# A minibinder against an HxlR family regulator

A phenylalanine, set in a helix between an arginine and an aspartate, marks the site examined here on an HxlR family transcriptional regulator from Burkholderiaceae. All structures and binding outcomes were predicted, and no affinity measurement supports them.

Target, possibly one domain of the protein: MLHGIMTTNASDPRTCSIASTLSLIGEKWTILILRDVFHGVTRFDDFLRRLECSPAVLSARLRTLTDAGLLRKVGYREPGERERFEYRPTRAAVDLLPVLVGLMQWGDCHMAPDGGPVEIRSRANGKLVRAALVDEDGAEVSPRDMQVIPVQKRAGG

Starting 88-residue binder: DEEEDERFEEDAEELKALIEMFKYEFENNPDNISEEARELFERLAELYEENPDDREAIDEMFDMFDELIDLFAEHYDRAEEEEFRRRR

The two are predicted to dock like this:
Amino acid sequence: MLHGIMTTNASDPRTCSIASTLSLIGEKWTILILRDVFHGVTRFDDFLRRLECSPAVLSARLRTLTDAGLLRKVGYREPGERERFEYRPTRAAVDLLPVLVGLMQWGDCHMAPDGGPVEIRSRANGKLVRAALVDEDGAEVSPRDMQVIPVQKRAGG
Amino acid sequence: DEEEDERFEEDAEELKALIEMFKYEFENNPDNISEEARELFERLAELYEENPDDREAIDEMFDMFDELIDLFAEHYDRAEEEEFRRRR
Repeated sequence: MLHGIMTTNASDPRTCSIASTLSLIGEKWTILILRDVFHGVTRFDDFLRRLECSPAVLSARLRTLTDAGLLRKVGYREPGERERFEYRPTRAAVDLLPVLVGLMQWGDCHMAPDGGPVEIRSRANGKLVRAALVDEDGAEVSPRDMQVIPVQKRAGG
Repeated sequence: DEEEDERFEEDAEELKALIEMFKYEFENNPDNISEEARELFERLAELYEENPDDREAIDEMFDMFDELIDLFAEHYDRAEEEEFRRRR
């Protein structure tokens, strides 16, 4: 009975949440589009000017992000103007900000000998912002103290 | 009037930029372009040459670009899938 032994278990790498996320955003251009969305870029031609990808690649990646619910294509019309379409982030996309900041931090540290070109700062107090591991109380956790523990089997899953 | 002129000029610049960027793709990456997308872009480029200052034509051309973007996405995904399968 081959189908009986093919049930998902906690250690199966094909079911891990990271792998699922990468099936959606695991391409370079998808991440760079999200970066530019968080810089306030909303229009197709602005994405093209900022990115070095072709119109075909950009079209495909924007469609993927929209179909997956990370962007929404929003119609916008001022009185007496044509309808314009913009790509805006959803809450799901905003939840990826710590990942993007983490990518930037790693790149600045390991690939930018003179430091990175951009800083992230709090609007409230101007202080530098960085991505970190925190526990349920908000205390920072050292990577060497982190452990991965499988979650027990769930009935409705 | 001054605000309306700025909006028109902005739309015209956006349209020109889009046409130039897609024309570059057409000329340098023809395999990324379906026949349907090619025909649509050709009609769009003709409309632009004939009606560069017509607000209604500009609106129509942006509608055609929305369709063109969808056509590019559909075709590119198919072509990329085929290339990936061949390289395995």

Binder helix 1 initially lay across target Phe44, Asp45, Leu48, Arg49 and Pro55, while helix 3 met target Ala56, Ser59, Ala60, Arg63 and Phe85. All mutations were in the binder. Each variant was built on and compared with the incumbent, the best design up to that point.

## The surface around target Phe44 and Leu48

Met21His/Ile69Asp ranked worse than the starting design and was dropped. Met21 had rested on target Leu48 and Arg49, and Ile69 on target Phe44 and Ser59. A carboxylate beside a phenyl ring was a plausible liability, but the variant had no reliable pose with which to assign blame.

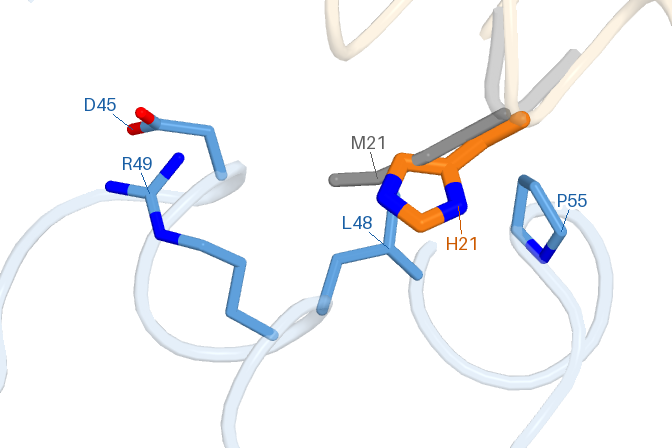
Met21His near target Asp45, Leu48, Arg49 and Pro55, with the old side chain gray, the new one orange and target residues blue. In every panel, a dashed line is a polar contact in that particular model; the text follows the consensus of the predictions, so the two can differ.

Ala17Phe/Met21Arg/Tyr76Thr was predicted to bind far more tightly and became the incumbent. Where Ala17 had only grazed target Arg49, Phe17 covered Asp45, Leu48 and Arg49, probably filling unused space. Arg21 lay against target Leu48 and Pro55 and hydrogen-bonded to the Cys53 backbone. Thr76 kept target Ala60 but gave up the tyrosine's contacts with Ala56 and Val57. No single mutation could be credited.

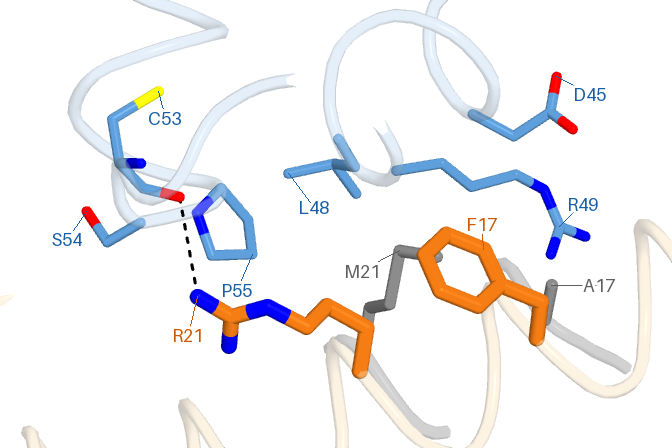
Met21Arg and Ala17Phe beside target Asp45, Leu48, Arg49, Cys53 and Pro55.

With Leu18Ala/Asp59Ser/Ile69Val, the modelled interaction became much weaker, and the incumbent stood. Leu18 had touched target Phe44 and Asp45, Asp59 target Arg82, and Ile69 target Phe44 and Ser59. Shortening all three may have removed too much support, although the complex was too uncertain to show this.

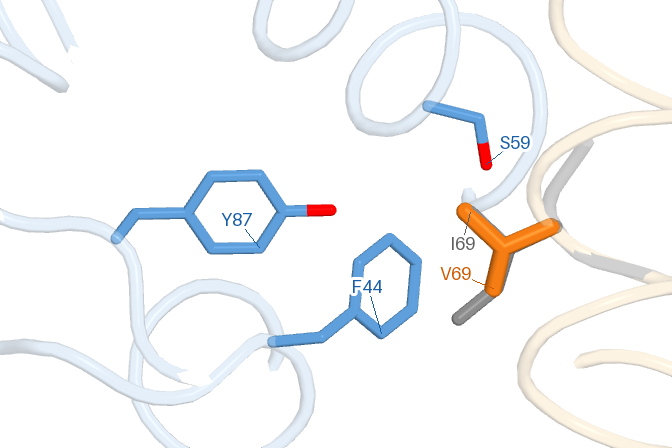
Ile69Val with target Phe44, Ser59 and Tyr87.

## The target's charged edge and Ala56 helix

Asp11Arg/Phe62Trp/Phe72Asn was expected to hurt binding and was not kept. Binder position 11 exchanged its salt bridge to target Arg84 for one to Glu81, leaving a positive side chain against Arg84. Trp62 rested on target Arg82 as Phe62 had. Asn72 scarcely reached the target, whereas Phe72 had covered its Pro55 and Ala56. Either like charges or lost nonpolar contact could have contributed.

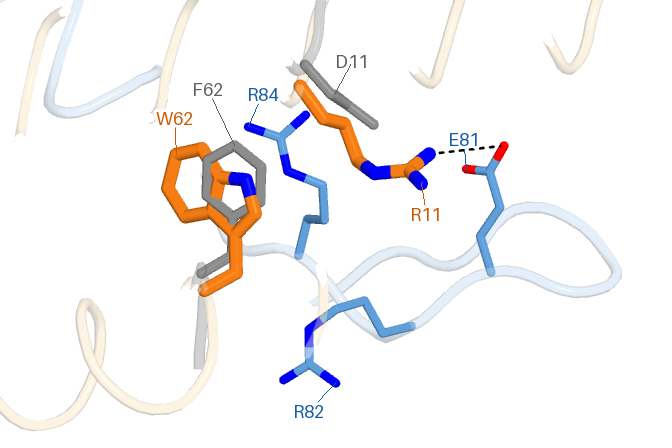
Asp11Arg and Phe62Trp near target Glu81, Arg82 and Arg84.

Phe72Val/Glu81Arg ranked better, and both mutations were carried forward. Val72 retained target Ala56 and released Pro55, while binder position 81 made no lasting contact before or after. Binder Arg21 gained a hydrogen bond to the target Leu48 backbone. The smaller valine may have let the helices settle differently, but the contacts offered no clear explanation.

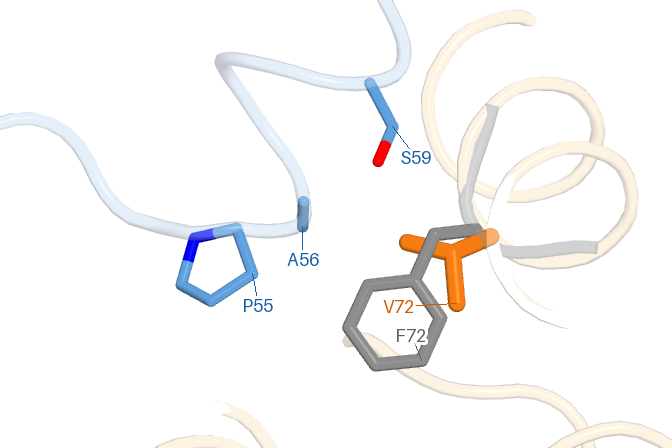
Phe72Val beside target Pro55, Ala56 and Ser59.

Phe17Val/Glu80Arg was predicted to bind far more weakly and was rejected. Val17 reached only target Arg49, losing the ring's contacts with Asp45 and Leu48. Binder Glu80 had paired with target Arg61; Arg80 instead placed a like charge beside it, despite finding target Glu27. Binder Ile69 also lost target Ser59. Both reduced packing and repulsion were credible causes.

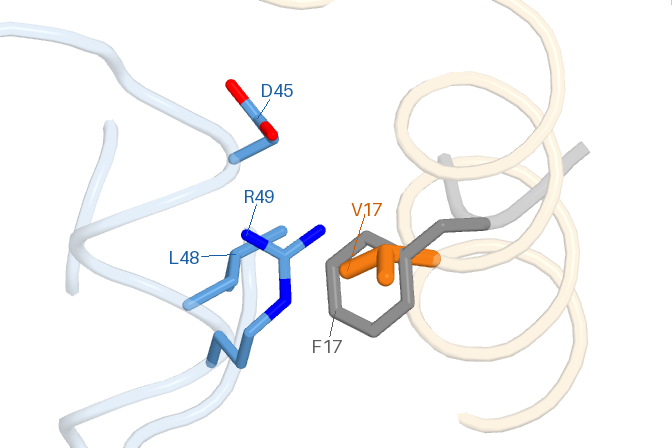
Phe17Val against target Asp45, Leu48 and Arg49.

Glu25Tyr/Asp77Leu strengthened the modelled interaction and gave a new incumbent. Glu25 had touched only target Pro55, whereas Tyr25 spread across Ser54, Pro55 and Ala56. Leu77 traded a salt bridge with target Arg63 for packing against that residue and Ala60, and binder Asp70 gained a salt bridge to target Lys73. These small, uncharged target residues apparently suited a ring or hydrocarbon better than a carboxylate.

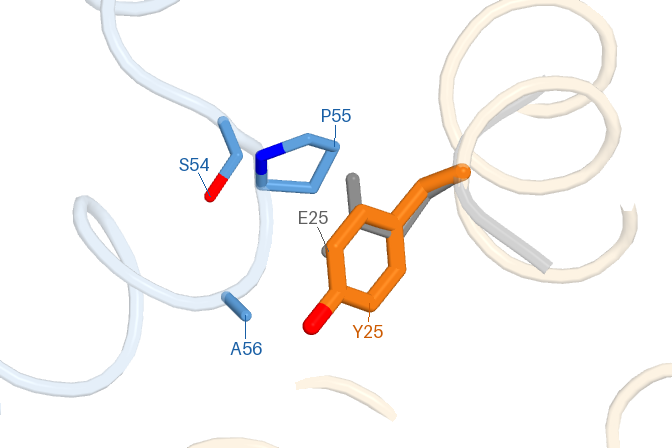
Glu25Tyr over target Ser54, Pro55 and Ala56.

## Target Arg84, Arg43 and the Leu48–Cys53 backbone

Asp1Ser/Arg55Lys left the ranking essentially unchanged, so the incumbent remained. Neither residue at binder position 1 engaged the target steadily. Arg55 had sat near the like-charged target Arg84, while Lys55 merely brushed Gly80. Any relief may have been offset by the loss of salt bridges from binder Glu14 and Asp70 to target Arg43 and Lys73.

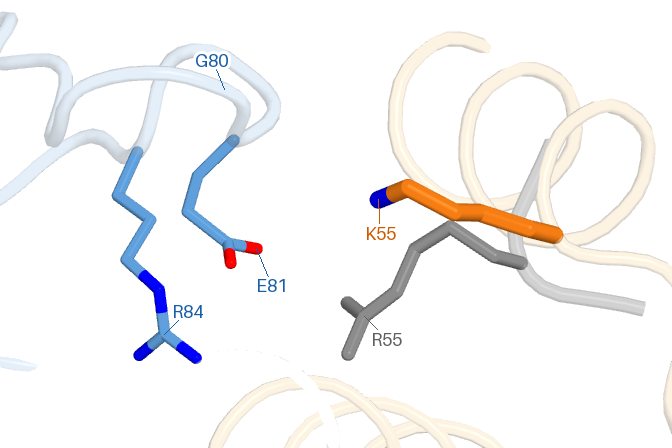
Arg55Lys near target Gly80, Glu81 and Arg84.

Predicted binding was about the same for Arg7Lys/Arg21Met, which was not adopted. Lys7 lost the salt bridge to target Glu81 and approached Arg84. Met21 still leaned on target Leu48 but could not reproduce the hydrogen bonds to the Leu48 and Cys53 backbone. Those polar contacts seemed dispensable, though new packing by binder Val72 and Thr76 may have compensated.

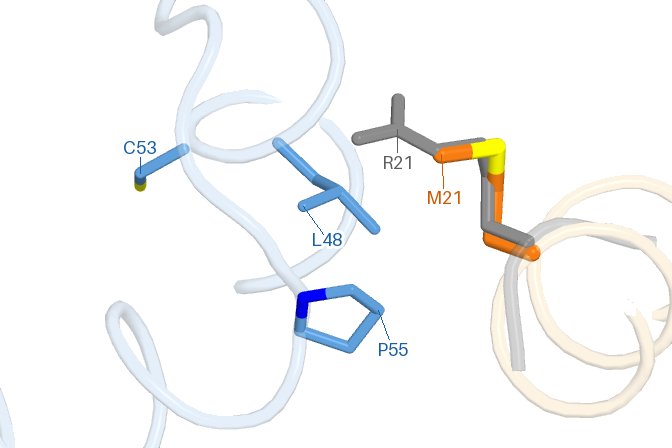
Arg21Met with target Leu48, Cys53 and Pro55.

Glu14Gln/Arg21Met also ranked level with the incumbent and was set aside. Glu14 had paired with target Arg43 while sitting near the like-charged Asp45. Neutral Gln14 still touched Asp45 and hydrogen-bonded to target Arg43 and Arg84, perhaps shedding an attraction and a repulsion together. Met21 again kept only its packing on target Leu48.

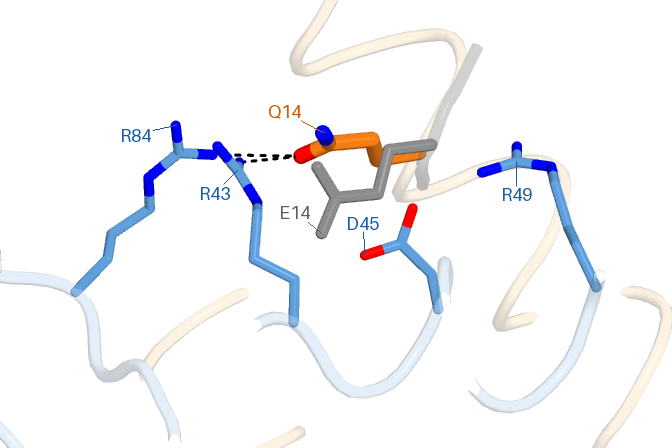
Glu14Gln among target Arg43, Asp45, Arg49 and Arg84.

## The flanks of target Phe44 and Asp45

Arg7Met/Ile69Val made no appreciable difference to predicted binding and was not retained. Met7 lost the pairing with target Glu81 and found no stable partner, again suggesting that this salt bridge mattered little. Val69 preserved the contacts with target Phe44 and Ser59, so the smaller branched side chain appeared sufficient here.

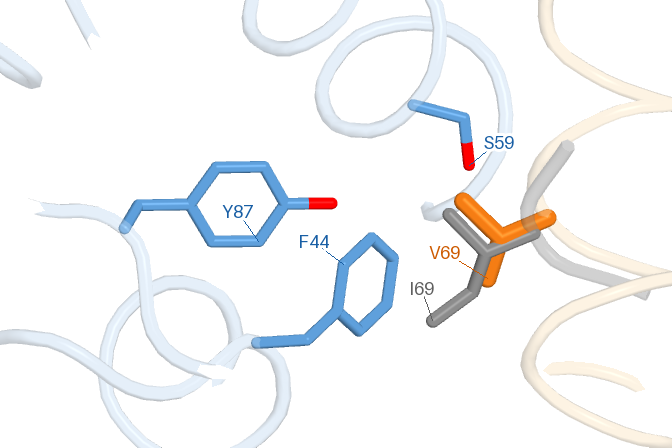
Ile69Val facing target Phe44, Ser59 and Tyr87.

The modelled interaction weakened with Glu13Lys/Arg21Leu, and the incumbent was kept. Binder position 13 only grazed target Arg49 in either form. Leu21 packed against target Leu48 and Pro55 without the backbone hydrogen bonds. Because methionine had lost those bonds harmlessly, leucine's branched shape or the added positive charge near target Arg49 was a likelier cause.

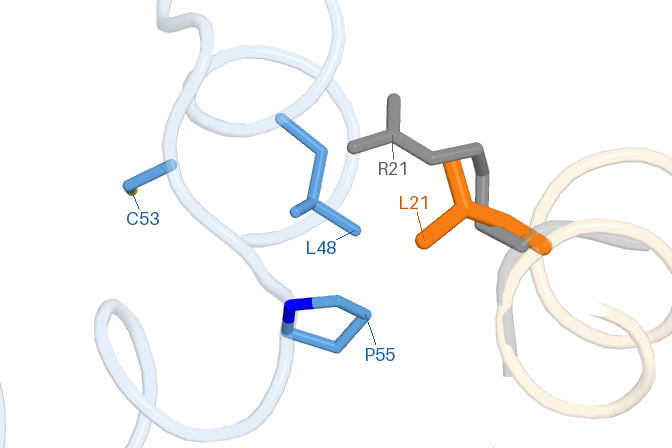
Arg21Leu beside target Leu48, Cys53 and Pro55.

Glu14Pro/Leu18Ala ranked about the same and did not displace the incumbent. Pro14 touched target Asp45 but lost the Arg43 salt bridge, and Ala18 withdrew from target Phe44 and Asp45. Binder Phe17 lost Asp45 too, but new contacts from binder Phe65 to target Phe44 and from binder Glu13 to target Arg49 may have compensated. Leu18Ala and Ile69Val had now each been tolerated, so their earlier setback might have reflected their combination, Asp59Ser or the different parent design.

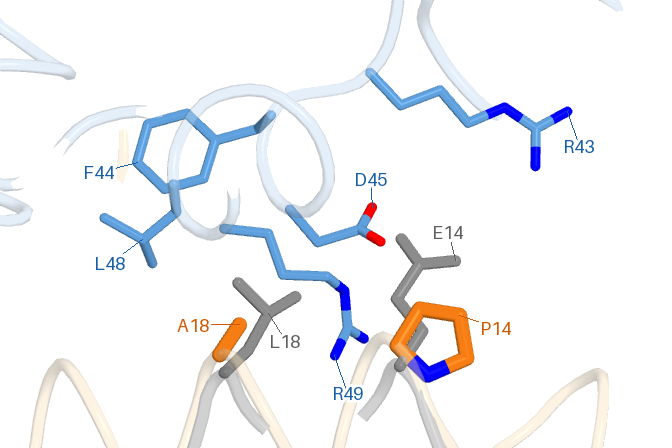
Glu14Pro and Leu18Ala near target Arg43, Phe44, Asp45, Leu48 and Arg49.

Glu14His/Arg21Met/Val72Trp ranked far worse and was discarded. His14 replaced the salt bridge with packing on target Arg43 and a hydrogen bond to Asp45. Met21 kept target Leu48, and Trp72 added target Pro55 to its Ala56 contact. Since Met21 had been tolerated, suspicion fell on the histidine or the bulky tryptophan, but the contacts, which included new salt bridges elsewhere, did not explain the decline.

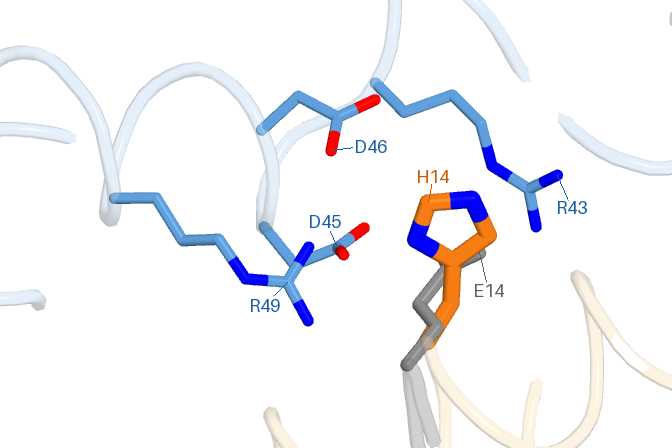
Glu14His with target Arg43, Asp45, Asp46 and Arg49.

## Target Pro55 and the interface as a whole

Tyr25Glu/Glu39Ala/Asp54Glu was expected to hurt binding severely and was not carried forward. No dependable pose emerged. Of the replaced residues, only Tyr25 had steadily engaged the target, across Ser54, Pro55 and Ala56, making its loss the leading suspect. Earlier designs had docked with Glu25, however, so the other mutations may have contributed.

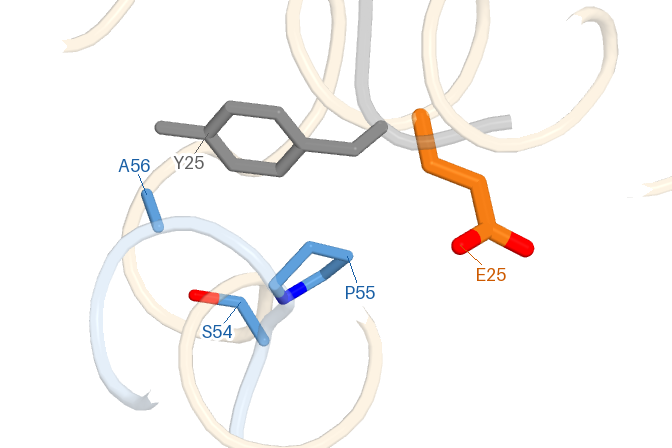
Tyr25Glu, with the variant superimposed on the earlier design's pose, near target Ser54, Pro55 and Ala56.

The best design overall carried Ala17Phe/Met21Arg/Glu25Tyr/Phe72Val/Tyr76Thr/Asp77Leu/Glu81Arg. It ranked far better than the start, and its interface was predicted with confidence.

Final binder: DEEEDERFEEDAEELKFLIERFKYYFENNPDNISEEARELFERLAELYEENPDDREAIDEMFDMFDELIDLVAEHTLRAEREEFRRRR

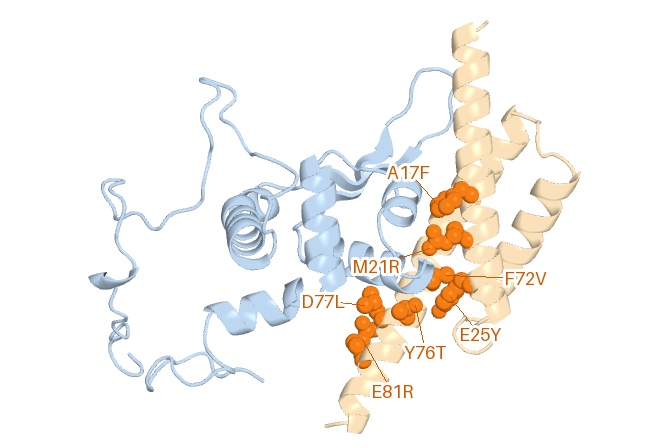
The final complex, with the target pale blue, the binder pale orange and side chains differing from the start as orange spheres.

## What the predictions favored at this site

The predictions favored aromatic side chains on binder helix 1: phenylalanine at 17 over target Asp45, Leu48 and Arg49, and tyrosine at 25 over target Ser54 to Ala56, with binder Phe22 on target Phe44 and Pro55. Binder position 21 accepted a long, flexible arginine or methionine. On helix 3, they favored aliphatic residues: isoleucine or valine at 69 against target Phe44, valine at 72 against Ala56, and leucine at 77 against Ala60 and Arg63.

Binder Asp11 and Glu80 complemented target Arg84 and Arg61, whereas the salt bridges from binder positions 7 and 14 appeared replaceable. Changes to avoid included reversing the charge at 11 or 80, removing the ring at 17 or 25, placing a carboxylate at 69, and using asparagine or tryptophan at 72. Every variant combined mutations, so these preferences remained inferences.